The target is a GNAT family N-acetyltransferase.

Target sequence: MTSEPGVTSANASIRARIVWTIVLGFAADPLMRWSWPDPGQYLGSMTQFINACGGRAFEHGTAYVAADSRAAALWLPPGVQQDEDALDAIMALSLRPEISEHMVHLRQGMAEHHPSEPHWYLPVIAVDPNWAGQGLGTLLMKYALQRCDEQGIAAYLESSDPENIPFYQRHGFKIIGEIQHGCSPPLTPMLRKAY

Starting minibinder sequence: DEEVEEELKEELNELAEKFLELLQKSARFFKNKNNDEEEEEIERKMEELREEFKEFREKLEEKGGSDLTETFDELAELFEYYPESFRERKRR

Modelled complex:
Amino acid sequence: MTSEPGVTSANASIRARIVWTIVLGFAADPLMRWSWPDPGQYLGSMTQFINACGGRAFEHGTAYVAADSRAAALWLPPGVQQDEDALDAIMALSLRPEISEHMVHLRQGMAEHHPSEPHWYLPVIAVDPNWAGQGLGTLLMKYALQRCDEQGIAAYLESSDPENIPFYQRHGFKIIGEIQHGCSPPLTPMLRKAY
Amino acid sequence: DEEVEEELKEELNELAEKFLELLQKSARFFKNKNNDEEEEEIERKMEELREEFKEFREKLEEKGGSDLTETFDELAELFEYYPESFRERKRR
Repeated sequence: MTSEPGVTSANASIRARIVWTIVLGFAADPLMRWSWPDPGQYLGSMTQFINACGGRAFEHGTAYVAADSRAAALWLPPGVQQDEDALDAIMALSLRPEISEHMVHLRQGMAEHHPSEPHWYLPVIAVDPNWAGQGLGTLLMKYALQRCDEQGIAAYLESSDPENIPFYQRHGFKIIGEIQHGCSPPLTPMLRKAY
Repeated sequence: DEEVEEELKEELNELAEKFLELLQKSARFFKNKNNDEEEEEIERKMEELREEFKEFREKLEEKGGSDLTETFDELAELFEYYPESFRERKRR
């Protein structure tokens, strides 16, 4: 590779490829495994889930990719909401009844931790497991956070995998709580203050 | 019938579990120092799983009208993408 193009904004023509990267990258995620413990159920639900939680990034040009879409981050700009109706629909369709109450509380906890000030939100960042260990997540994160810094706007996320917390901390995110209900794994809201 | 559909569901979950295990193995392979034996094992497992996917598709076609067809189609598409991703990383 003679030159690395770095990070680009994805357009709609590569949405399916990005979804595949995310599905592969989240396959071992503790929250995803808890939500859809049967792997077939996971694979059958994730496209709708990804589009509901982060798909509006494509409309805003804030779906960032690296390494020919083998790494992707779906960012929602300040004021842009997830597709709540689509989230409700996929949750009602796919979750086991015994965890539905717990998921409601988790979603309430996420809503309660969202900052009241303007902020960028990162619902999804993933690297294809075949491309792990090459700093691609760092590349995506630095690209997006440069924009946050230029605007003087905070960045917010919830970490679903405790092993990723050190990664977010290295980029200036600080833990601001813990979201957990019943038998759910923990979900860690983290905030990077505006400068 | 319900009993046949439930058996197919279990079999699909087994395919998906094998695929997830393969993903974890390849992730560790690329994070660690590579060696030819691990690469050959991953390639062998990819080919074995490809045959199992083909066999399962034939079962779905023979049964007709399974609720699992759409889920299987998505899994199969991911699995067709995965070997390409693995081999491209190896070439770099």

Every structure and every effect described here comes from a computer prediction, and none has been measured.

The first step is K9E+S26G+R89L, and computed binding goes down sharply. In the starting design, K9 on the binder's first helix grazes target D38, and S26 hydrogen bonds to target N130. On the third helix, R89 hydrogen bonds to the backbone of target N130 and A132 and rests against W131 and Q134. The variant cannot be placed reliably on the target. Neither glycine nor leucine can make those side-chain bonds, which may matter, but the three changes cannot be separated.

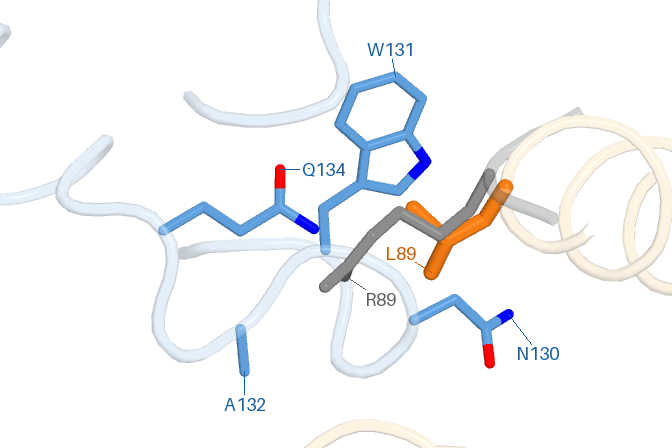
R89L beside target N130, W131, A132 and Q134, with the old side chain in gray, the new one in orange and target residues in blue. Only one of the repeated predictions is pictured each time, with dashes for its possible hydrogen bonds; some don't hold up in repeat predictions, and the text doesn't count them.

Next, Y81F+S85E is predicted to bind worse than the start. Binder Y81 lies against target W20 and L24 and hydrogen bonds to D128, while S85, one turn along, bonds to target D128, N130 and W131. Phenylalanine lacks the hydroxyl, and glutamate brings a negative charge toward an aspartate. Either could hurt, though the new pose is too uncertain to tell.

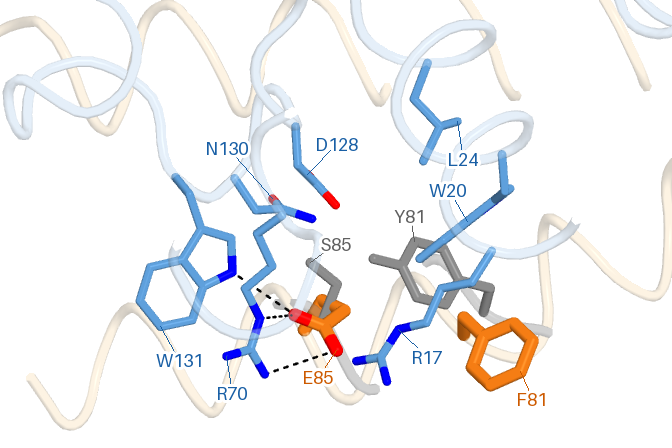
Y81F and S85E with target W20, L24, D128, N130 and W131.

A27L+K31D+R92H underperforms in silico by a wide margin, and no dependable pose emerges. Binder A27 sits against target P129, K31 has no lasting contact, and the terminal R92 leans on target M1 and W131. Leucine may be too large for the alanine's place, although it is not tested alone.

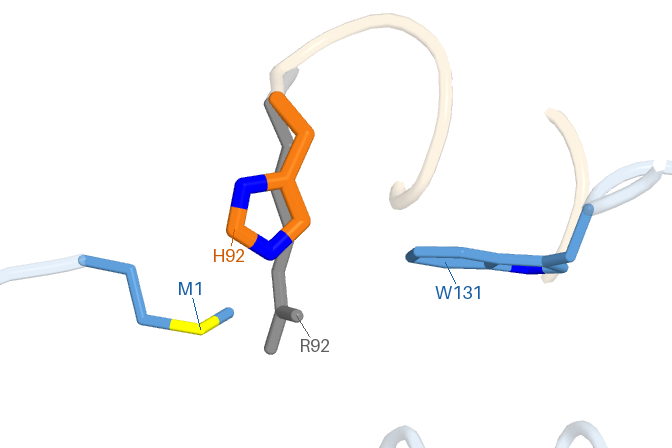
R92H, laid onto the earlier design's pose, near target M1 and W131.

L23A is predicted to strengthen binding, and it becomes the running best. The leucine, in the first helix, packs against target L24, which the alanine only brushes. Elsewhere, binder N13 gains a hydrogen bond to target D38, L20 moves from target A27 to L43, and E77 meets target W20, while R89 gives up its contacts with target A132 and Q134. The smaller side chain may let the helices settle more comfortably on the target.

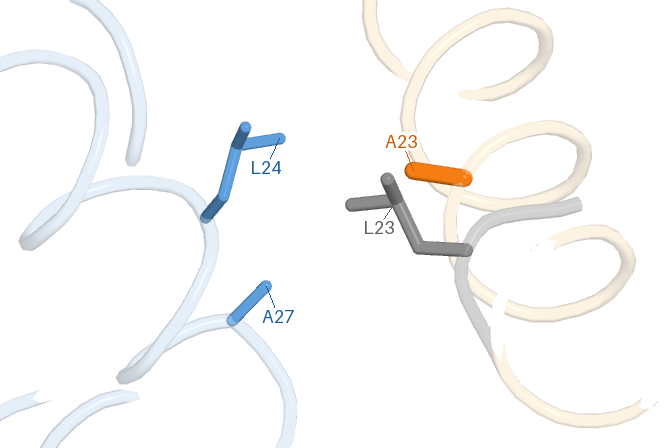
L23A beside target L24 and A27.

With F19M+A27I+F86H, computed binding falls far below the running best. Before the change, binder F19 contacts target L24, A27 contacts target P129, and F86 just reaches target N130. Afterward, the binder's placement is uncertain. Crowding at position 27 is again plausible, but the two lost phenyl rings could also be responsible.

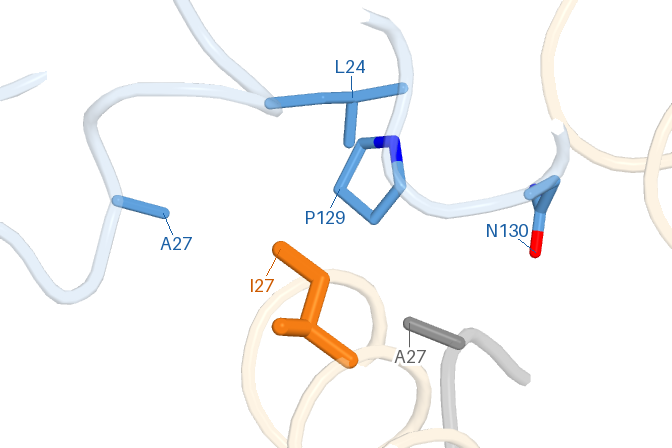
A27I with target L24, A27, P129 and N130.

E88N is predicted to weaken binding. The glutamate, late in the third helix, forms a salt bridge with target R70 and packs against W131, whereas the shorter, neutral asparagine hardly reaches either. The glutamate also lies near the negative target D68, but its favorable contacts seem to outweigh that repulsion.

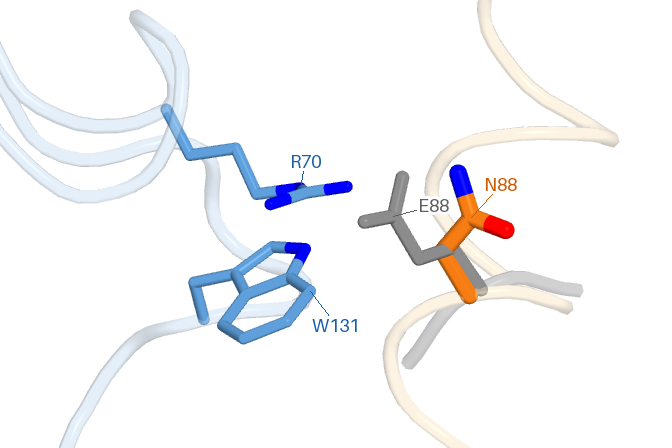
E88N beside target R70 and W131.

For E74H+Y82H, the prediction is much worse binding. In the running best, E74 skims target L43, G44 and T47, and Y82 lies against target L24. Histidine may be a poor partner for those leucines, but without a trustworthy pose the contacts cannot settle it.

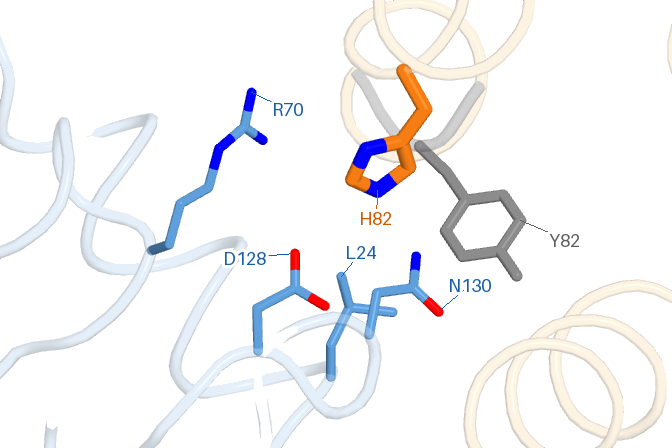
Y82H, laid onto the earlier design's pose, near target L24, D128 and N130.

A23K+E77D sends computed binding steeply down and leaves the pose unresolved. Lysine puts a long, charged chain where alanine lightly touches target L24, and aspartate shortens the side chain that lies against target W20. A need for little bulk at position 23 would fit, although E77D could contribute.

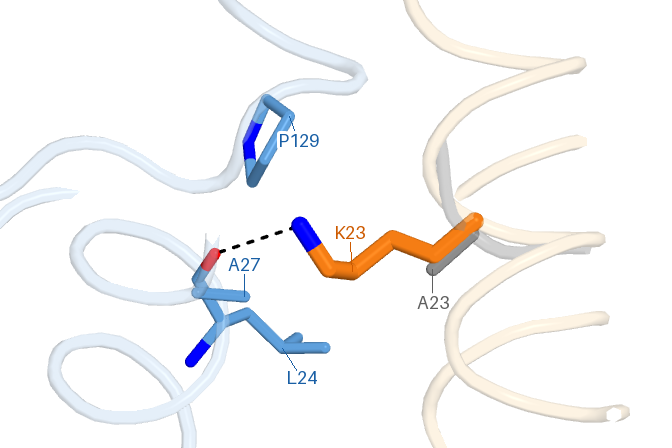
A23K with target L24, A27 and P129.

The next step, L78V+R89G, underperforms in silico. Valine keeps the leucine's contacts with target W20 and L24. Glycine, however, loses the arginine's hydrogen bond to the backbone of target N130 and retains only faint contact with N130 and W131. That makes R89G the likelier cause, even with some new packing elsewhere, though the smaller valine may also play a part.

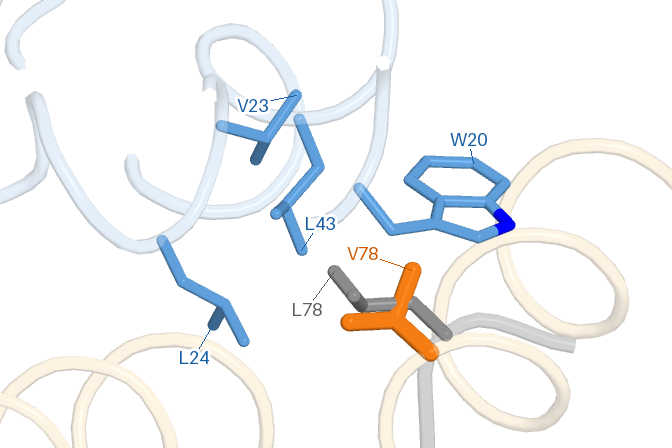
L78V among target W20, V23, L24 and L43.

E74L+Y82F is predicted to bind better, and both changes join L23A in the running best. Where glutamate only skimmed the surface, binder L74 packs against target L43, a natural pairing of hydrophobic side chains. The ring at position 82 shifts from target L24 to N130, and the residue's backbone hydrogen bonds to that asparagine. Binder L20 also returns to target A27, leaving P39 and L43. Either change could account for the gain.

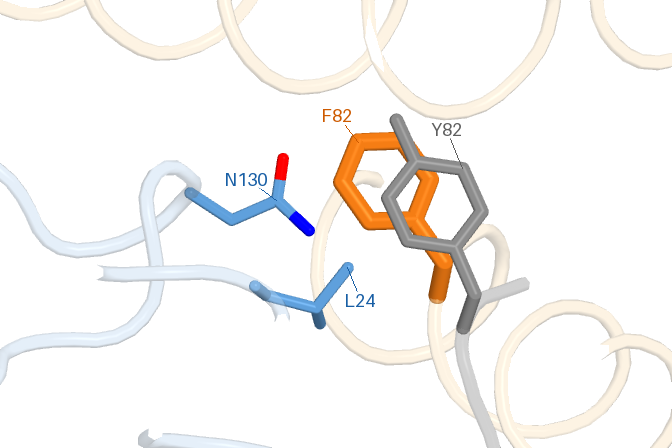
Y82F beside target L24 and N130.

A27M+Y81V+R89F is predicted to weaken binding greatly, with no convincing pose. Valine has neither the ring that Y81 lays against target W20 and L24 nor the hydroxyl for D128. Phenylalanine cannot reproduce the bonds from R89 to the target backbone, and methionine adds bulk beside target P129. Any of these could be costly.

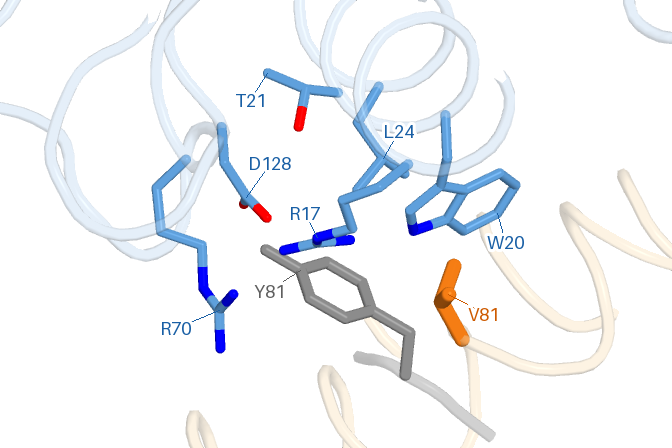
Y81V with target W20, L24 and D128.

With F82G alone, computed binding drops heavily, and the binder has no well-defined placement. Glycine could in principle keep the backbone bond to target N130, but it removes the ring that packs there and makes a helix more flexible. The side chain may therefore support the binder's own shape as well as the interface.

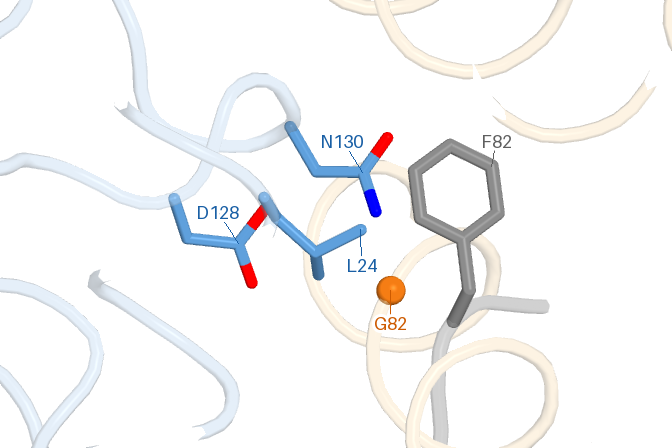
F82G, laid onto the earlier design's pose, near target L24, D128 and N130.

E17R+L74K+R89M underperforms the running best considerably in silico. Binder R17 still touches target P39, but the glutamate's salt bridge with target R33 is gone. K74 contacts target W20 in place of L43. M89 packs along target N130, W131 and Q134 without the arginine's bonds to the backbone. Each position loses an interaction, so the penalty may be shared.

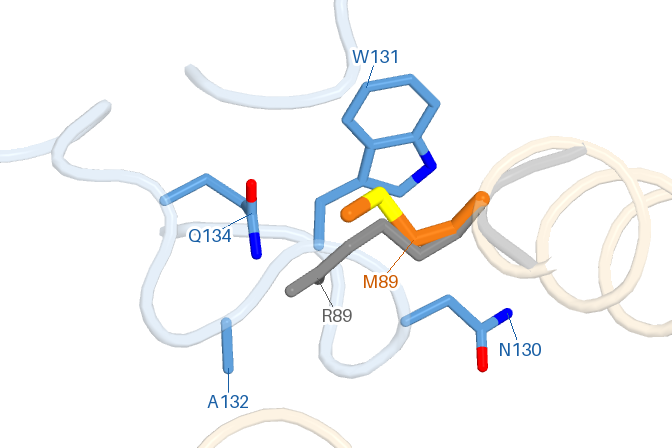
R89M beside target N130, W131, A132 and Q134.

S26A leaves computed binding about the same, and the serine stays. Its hydrogen bond to target N130 gives way to light contact with P129 and N130. That bond appears to be worth little, which suggests that its loss was not the main problem in the first step.

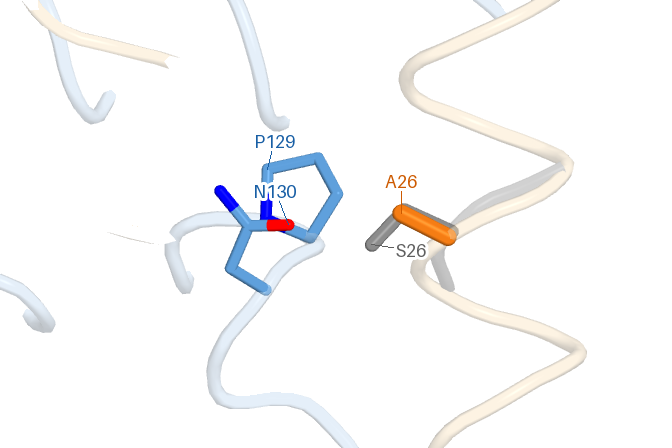
S26A beside target P129 and N130.

F19L+F30L+L78I outperforms the running best in silico, and all three changes are carried forward. Binder L19 gives up the phenylalanine's contact with target L24, while L30 keeps the contact with target N130. I78 adds target V23 to W20 and L24, so its branched shape may suit this hydrophobic patch. Binder T71 gains target G44, and F82 loses its contacts with target N130. No single change can be credited.

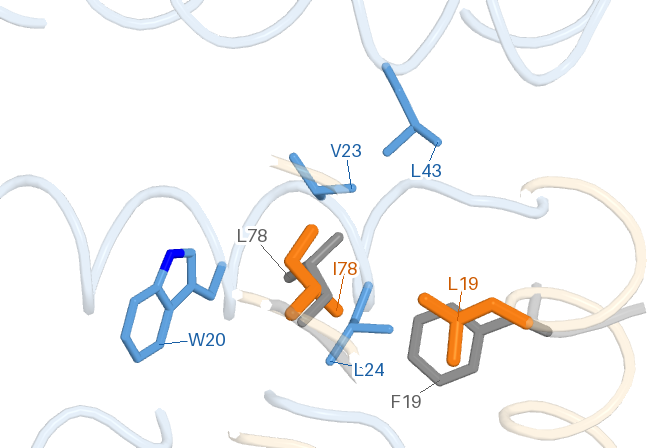
L78I and F19L with target W20, V23, L24 and L43.

Computed binding goes far down with N13T+S85G+E88A. Binder T13 rests on target P39, losing the asparagine's hydrogen bond to the backbone of G40. G85 lacks the serine's bonds to target D128, N130 and W131, and A88 has no salt bridge to target R70. New contacts elsewhere, including a bond from Y81 to target T21, apparently cannot make up for these polar losses.

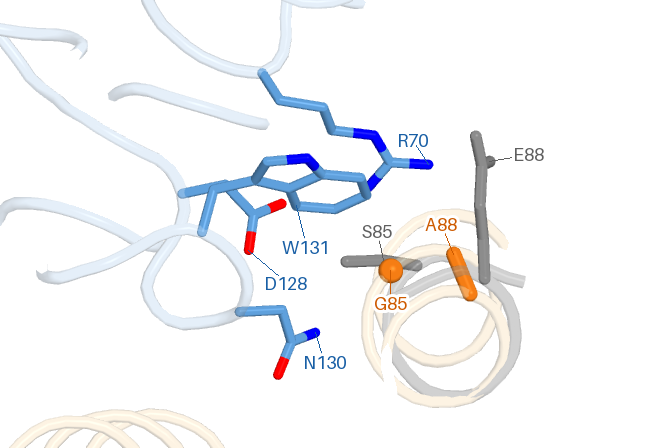
S85G and E88A with target R70, D128, N130 and W131.

A23L+S85A+E88Q is predicted to bind much worse, and its pose is unreliable. It restores the bulk beside target L24, removes the hydroxyl that bonds to target D128, N130 and W131, and neutralizes the partner of target R70. Earlier single changes point to positions 23 and 88, while the share of S85A remains unknown.

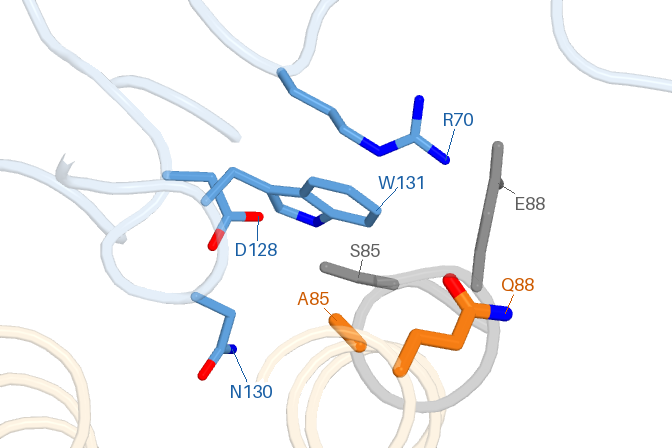
S85A and E88Q with target R70, D128, N130 and W131.

The best design overall carries F19L+L23A+F30L+E74L+L78I+Y82F. It is predicted to bind far better than the start, and its interface is modelled with confidence.

Final sequence: DEEVEEELKEELNELAEKLLELAQKSARFLKNKNNDEEEEEIERKMEELREEFKEFREKLEEKGGSDLTETFDLLAEIFEYFPESFRERKRR

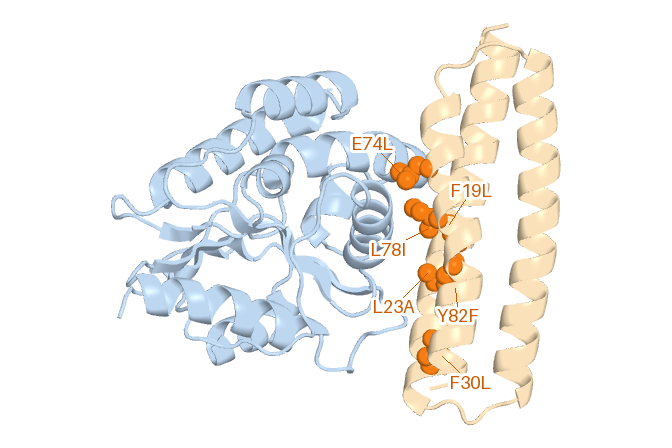
The whole final complex, with the target in pale blue, the binder in pale orange and the side chains that differ from the start as orange spheres.

So what does this target want? The predictions favor a binder that covers two neighboring surfaces. One is the hydrophobic helical patch of target W20, V23, L24 and L43. The binder meets it with L75, I78 and the ring of Y81, with E77 hydrogen bonding to target W20. Leucine at 74 and at 19 and 30 is compatible with better computed binding, though each arrives alongside other changes.

The other surface is the target loop from D128 to Q134, together with nearby R70. Here the predictions favor precise polar partners on the binder: the hydroxyls of Y81 and S85, a negative charge at 88, and an arginine at 89 that reaches the loop's backbone. The evidence is most direct for E88, since the others are only changed in combination. The hydrogen bond from binder S26, by contrast, appears dispensable.

Finally, the predictions favor alanine at binder position 23 and phenylalanine at 82. Alanine also seems safest at 27, where every larger replacement belongs to a variant with much lower computed binding. They argue against bulk at 23 and 27, glycine at 82, and removing the polar groups that face the target's loop and R70.